Side-chain chemistry at a nanobody interface with a DUF1795 protein

A site that mixes acidic side chains with exposed hydrophobic ones requires a binder to cover nonpolar surface without stranding charges away from water. The DUF1795 domain-containing protein from unclassified Cyanobacteriota posed this problem to a nanobody across strands, loops and a helix. All structures described here, and all gains, losses and neutral effects, were computed rather than measured.

Target sequence: MGPVSAPENWQVEPCVNDVLLCVEANGELMGTVERFSYPVSEVNLPEIPTPGAEREFLQAWVADHYGTIERDRTMADPNLTFTSEPPQDIAVGSLPGLRYGYTVTHPNGALFDRGIGYVATDGDQVYVFVTGVISGDPTGSFSDEAAVEAFAPHLDTIIQGLQL

Starting nanobody: QVQLVESGGGLVQAGGSLRLSCAASGSLEKFRITGWYRQAPGKQRELVAAINVRGKTNYADSVKGRFTLSRDNAKNTVYLQMNSLKPEDTAVYYCNVRNSLSYWGQGTQVTVSS

Numbering ran sequentially along each chain, without an antibody scheme. Each variant was made from, and compared with, the best design so far, termed the incumbent.

The first substitution, N52T, altered a CDR2 asparagine resting against target T139. Relative to the incumbent, it was predicted to strongly disfavor complex formation. No reliable binding geometry emerged; the shorter, branched threonine may have fitted poorly against this target loop.

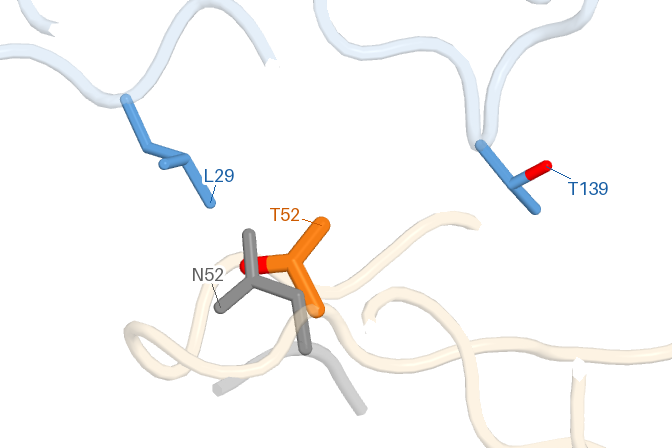
N52T is shown with the old side chain in gray, the new one in orange, and target L29 and T139 in blue. These views use one predicted model apiece and draw its polar contacts as dashes; the text goes by what most predictions agree on, which may be fewer bonds.

E29R, I33V and L101K changed residues that touched, respectively, target V16, G140 and the helical T68, I69 and D72. The modelled interaction lost much of its strength against the incumbent. The nanobody could not be placed confidently, and a charged lysine near target I69 was only one possible cause.

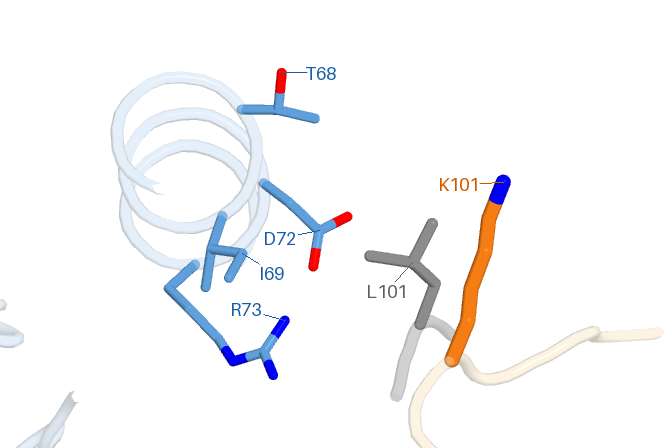
L101K is shown with target T68, I69, D72 and R73.

F31Y added a hydroxyl to a CDR1 ring that grazed target L20. According to the model, it likely had no effect on binding. Tyrosine made equally marginal contact, suggesting a peripheral position, and was not retained.

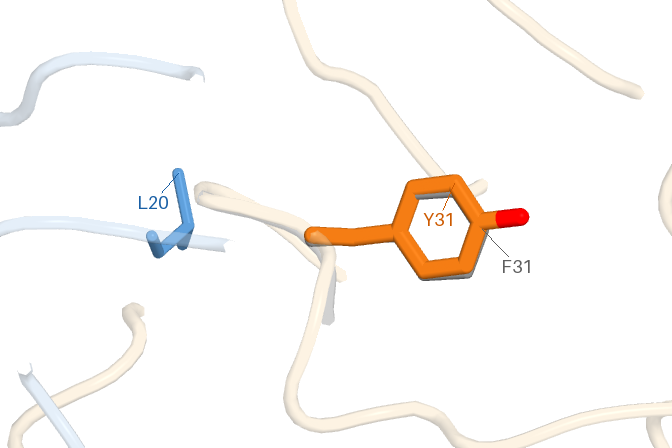
F31Y is shown beside target L20.

N58R and S102K replaced an asparagine lying against target P138 and a serine whose backbone hydrogen-bonded to target D72. In their presence, predicted binding appeared greatly diminished. With no dependable structure, the loss could not be traced to either long, cationic side chain.

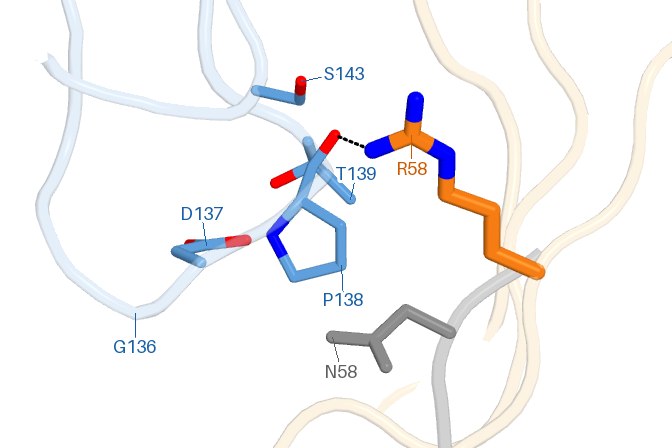
N58R is shown with target G136 to T139 and S143.

N58G removed the CDR2 side chain that met target P138. The prediction favored complex formation over the incumbent, and this variant took its place. Glycine only brushed target P138 and T139, so the benefit may have come from extra room for that loop or greater freedom in the binder backbone.

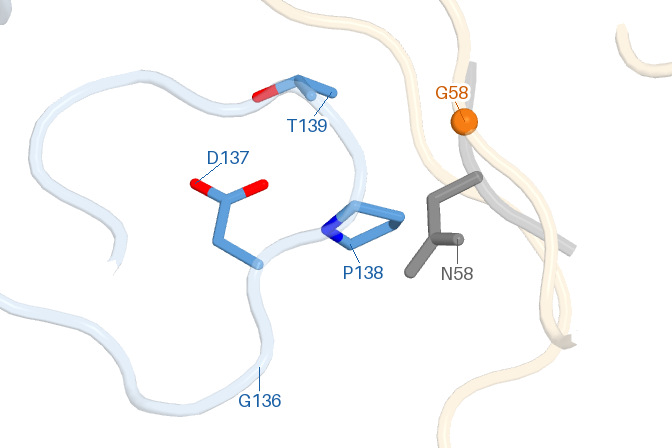
N58G is shown beside target G136, D137, P138 and T139.

F31M, R54N and L101V came together. Binder F31 had skimmed target L20, and binder L101 lay along the helix. Binder R54 had contacted target C22 and L29, hydrogen-bonding to the backbone of C15 and forming a salt bridge with E24. The computed interaction was far weaker than the incumbent's. No trustworthy pose remained; shortening side chains in both CDR2 and CDR3 perhaps removed too much support.

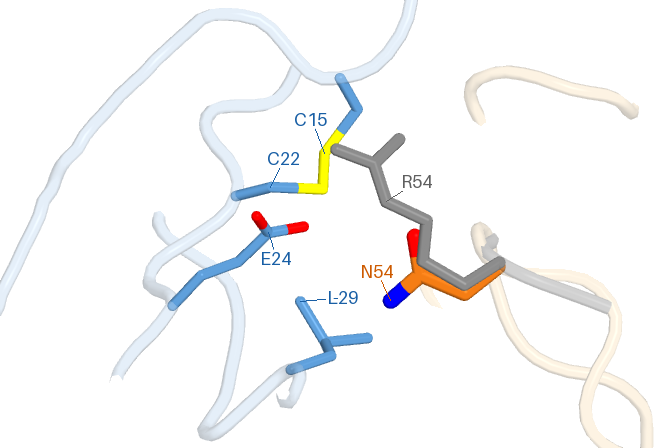
R54N, superimposed on the earlier design's pose, is shown with target C15, C22, E24 and L29.

K30R and R98E altered residues in contact with target V19 and I134, respectively. The model suggested that the pair left binding unchanged, and neither was kept. Binder R30 still met target V19, while E98 scarcely reached target I134. The tolerated reversal suggested that positive charge at position 98 was dispensable.

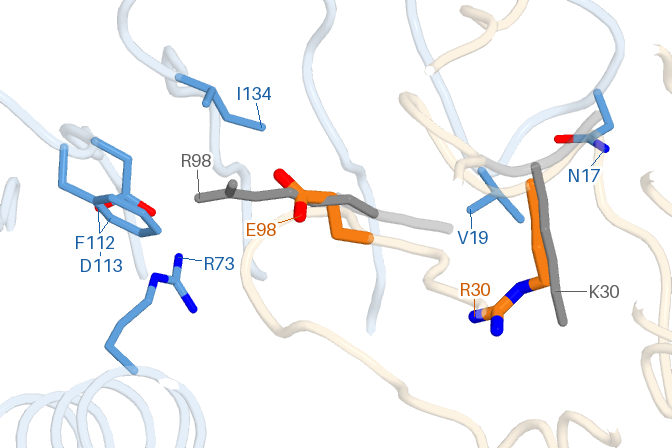
K30R and R98E are shown with target N17, V19, R73, F112, D113 and I134.

N52H, G58N and R98M replaced the asparagine against target T139, the glycine near target P138 and the arginine against target I134. With all three present, binding appeared sharply diminished in the prediction. The complex was too uncertain to interpret, although the earlier N52T result made position 52 a plausible contributor.

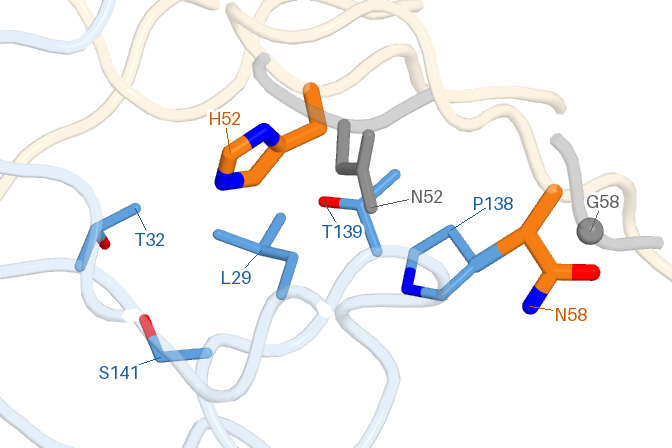
N52H and G58N are shown with target L29, T32, P138, T139 and S141.

K30N and I33L changed CDR1, where lysine lay against target V19 and isoleucine now only skirted target I134, D137 and T139. In the model, the pair seemed to favor complex formation, and both entered the incumbent. Binder N30 kept the V19 contact and hydrogen-bonded to target N17, while binder L33 settled against target D137. Either the added bond or leucine's different branching could have been responsible.

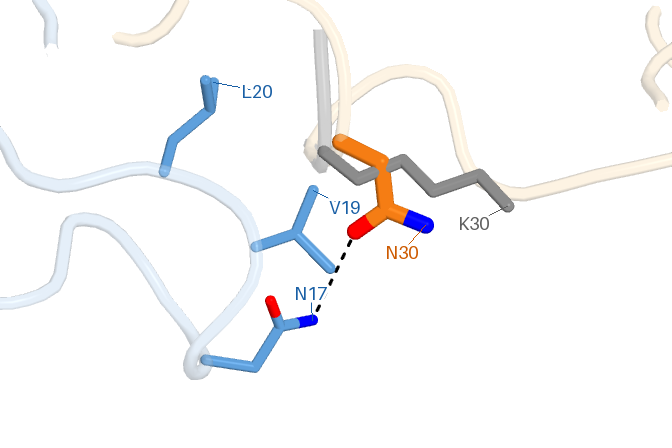
K30N is shown with target N17, V19 and L20.

R98N and S100Y altered CDR3. The arginine at this stage touched target I134 and paired with D113, but lay near the target's like-charged R73. The serine touched target V130 and hydrogen-bonded to E34, with its backbone bonding to both E34 and R73. The predicted interaction kept roughly the strength of the incumbent, which stayed. Binder Y100 spread over target E34, F36, H65, I69 and V130 and kept the R73 bond, whereas N98 hardly reached target I134. Lost hydrogen bonds to target E34, and lost CDR2 packing against target T139, may have offset the broader coverage.

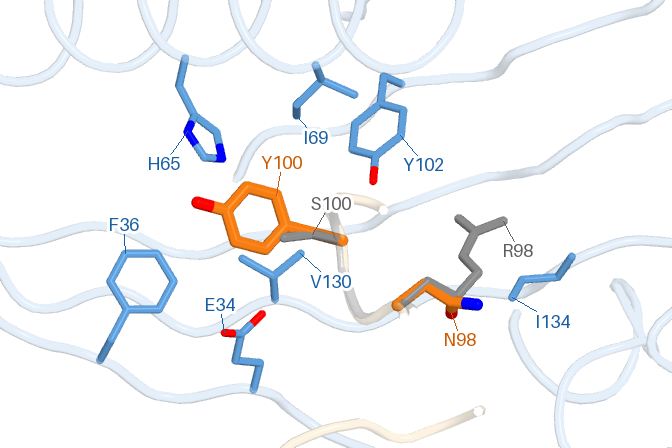
S100Y and R98N are shown with the target's E34, F36, H65, I69, Y102, V130 and I134.

N30A removed the amide that bonded to target N17 and touched V19. By the model's estimate, it likely had no effect on binding, and asparagine stayed. Alanine made only glancing contact with target V19 and L20. Either the hydrogen bond mattered little, or new contacts compensated, including a salt bridge from binder R54 to target E13.

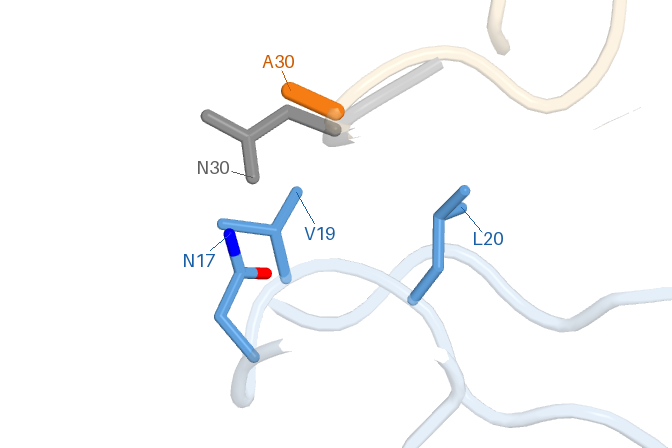
N30A is shown with target N17, V19 and L20.

R98N and S100Y, at the positions facing target D113 and E34, were then joined by S102Y, replacing the serine whose backbone bonded to target D72. In their presence, predicted binding appeared enhanced, and all three were carried forward. Binder Y102 preserved the backbone bond, lay against target R73, F112 and D113, and hydrogen-bonded to D113. Binder Y100 now held its backbone bond to target E34. Because the other two substitutions had been neutral together, S102Y accounted for the gain in this background, probably by offering both a ring for packing and a hydroxyl for the carboxylate.

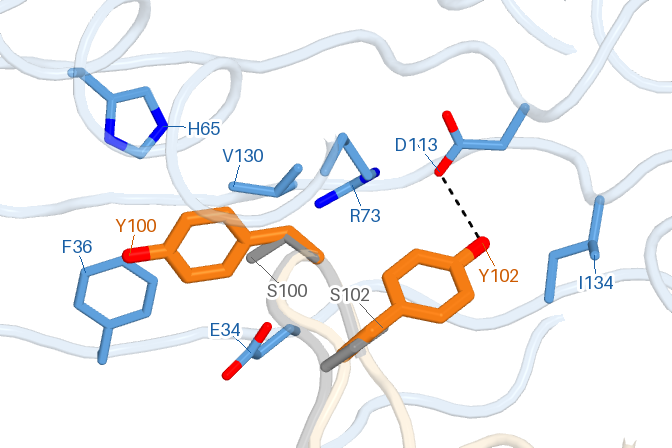
S100Y and S102Y are shown with target E34, F36, H65, R73, D113, V130 and I134.

R54L replaced an arginine that formed salt bridges with target E13 and E24, bonded to the C15 backbone and touched C22 and L29. Relative to the incumbent, it seemed to leave modelled complex formation unaffected and was not adopted. Leucine kept only the contacts with target C22 and L29. Nonpolar packing may thus have been this position's main contribution, with the salt bridges barely repaying the cost of shedding water.

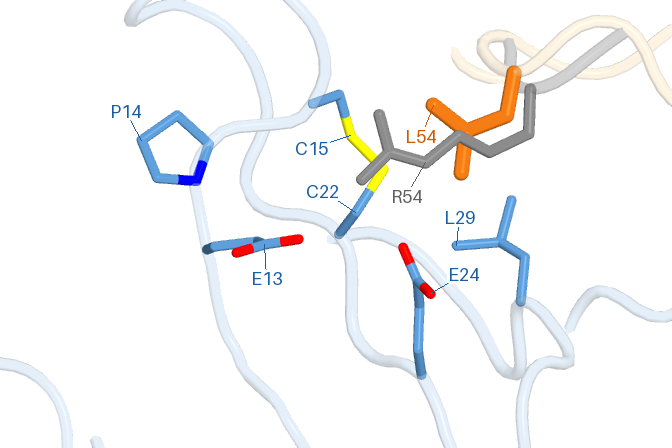
R54L is shown with target E13, P14, C15, C22, E24 and L29.

N99Y and Y102R replaced the asparagine against target E34 and the tyrosine against target R73, F112 and D113. The computed interaction lost considerable strength. Binder Y99 still met target E34, and R102 formed a salt bridge with target D113 but approached the positive R73. Binder Y100 lost its packing against target E34 and I69. Charge repulsion or crowding from the new ring could each have contributed.

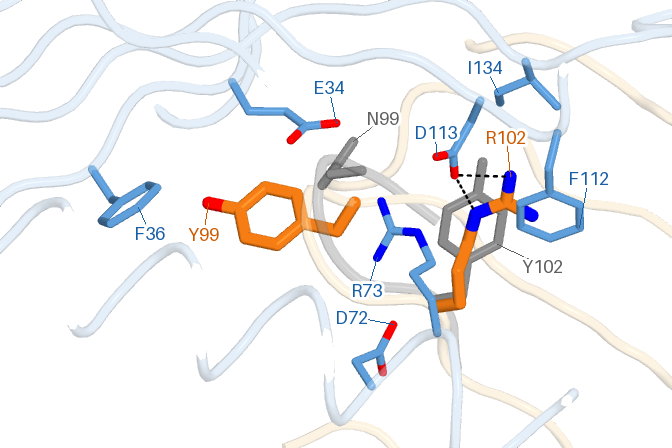
Y102R and N99Y are shown with target E34, F36, D72, R73, F112 and D113.

G58N restored asparagine where glycine lightly touched target P138 and T139. The model indicated that it likely diminished binding. Asparagine nevertheless contacted target P138 and hydrogen-bonded to its backbone, so the contacts did not explain the loss, although it agreed with the earlier preference for glycine.

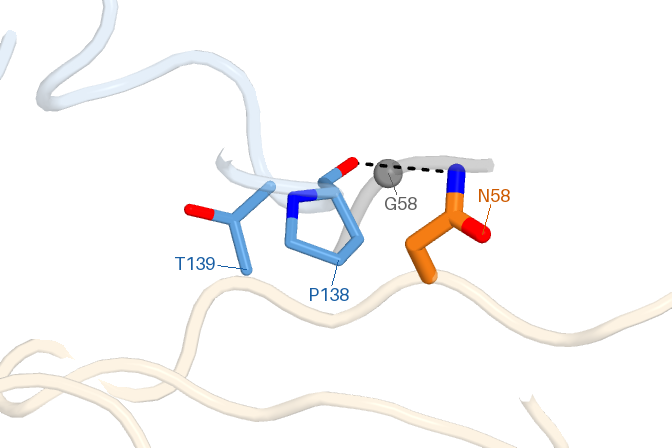
G58N is shown beside target P138 and T139.

G58H, L101M and Y102R changed the glycine near target P138, the leucine against target D72 and the tyrosine bonded to target D113. With these substitutions, predicted binding appeared severely diminished. Histidine scarcely met target P138, methionine shifted to target T68, and arginine sat near target R73 without a compensating salt bridge. Repulsion was again plausible, but could not be separated from added bulk at position 58 or altered helix packing.

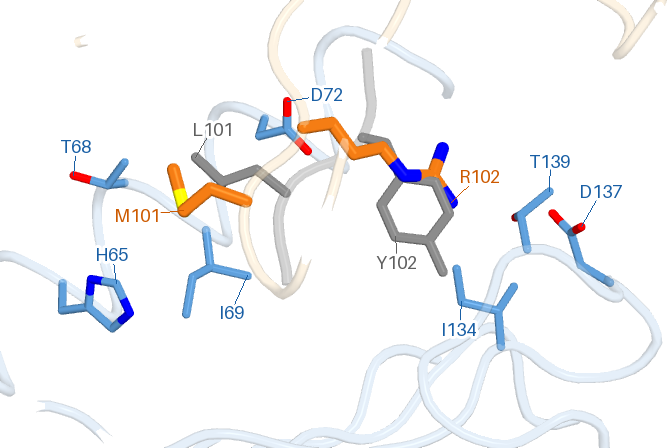
Y102R and L101M are shown with target H65, T68, I69, D72, I134, D137 and T139.

The best design overall carried K30N, I33L, N58G, R98N, S100Y and S102Y. It had a confidently modelled interface and was predicted to bind far better than the starting nanobody.

Final sequence: QVQLVESGGGLVQAGGSLRLSCAASGSLENFRLTGWYRQAPGKQRELVAAINVRGKTGYADSVKGRFTLSRDNAKNTVYLQMNSLKPEDTAVYYCNVNNYLYYWGQGTQVTVSS

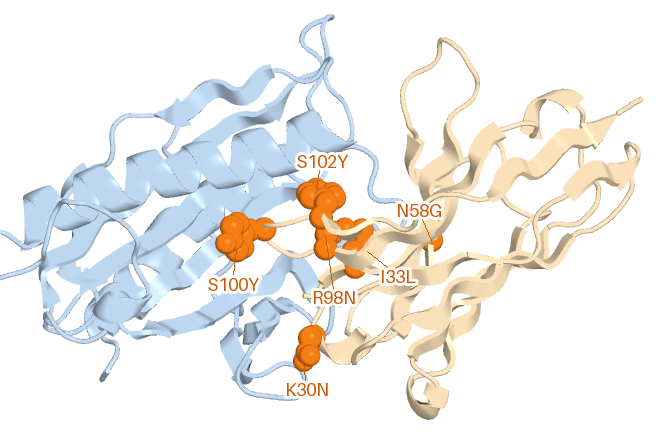
The final complex is shown with the target in pale blue, the binder in pale orange and the substituted side chains as orange spheres.

Taken together, the predictions favored an aromatic CDR3, with binder Y102 against target R73, F112 and D113, Y100 covering the patch around target F36 and V130, and backbone hydrogen bonds to target E34, D72 and R73. Beside the target's P138 loop, they favored glycine at binder position 58 and retention of asparagine at 52. In CDR1, N30 and L33 were favored as a pair, though alanine also served at 30. Position 54 accepted arginine or leucine against target C22 and L29, and position 98 did not appear to need a charge. The predictions argued against threonine at 52 and asparagine at 58. Less certainly, because the evidence came from combined substitutions, they also discouraged bulky residues at 58, replacement of binder L101, and positive charge at 102 beside target R73.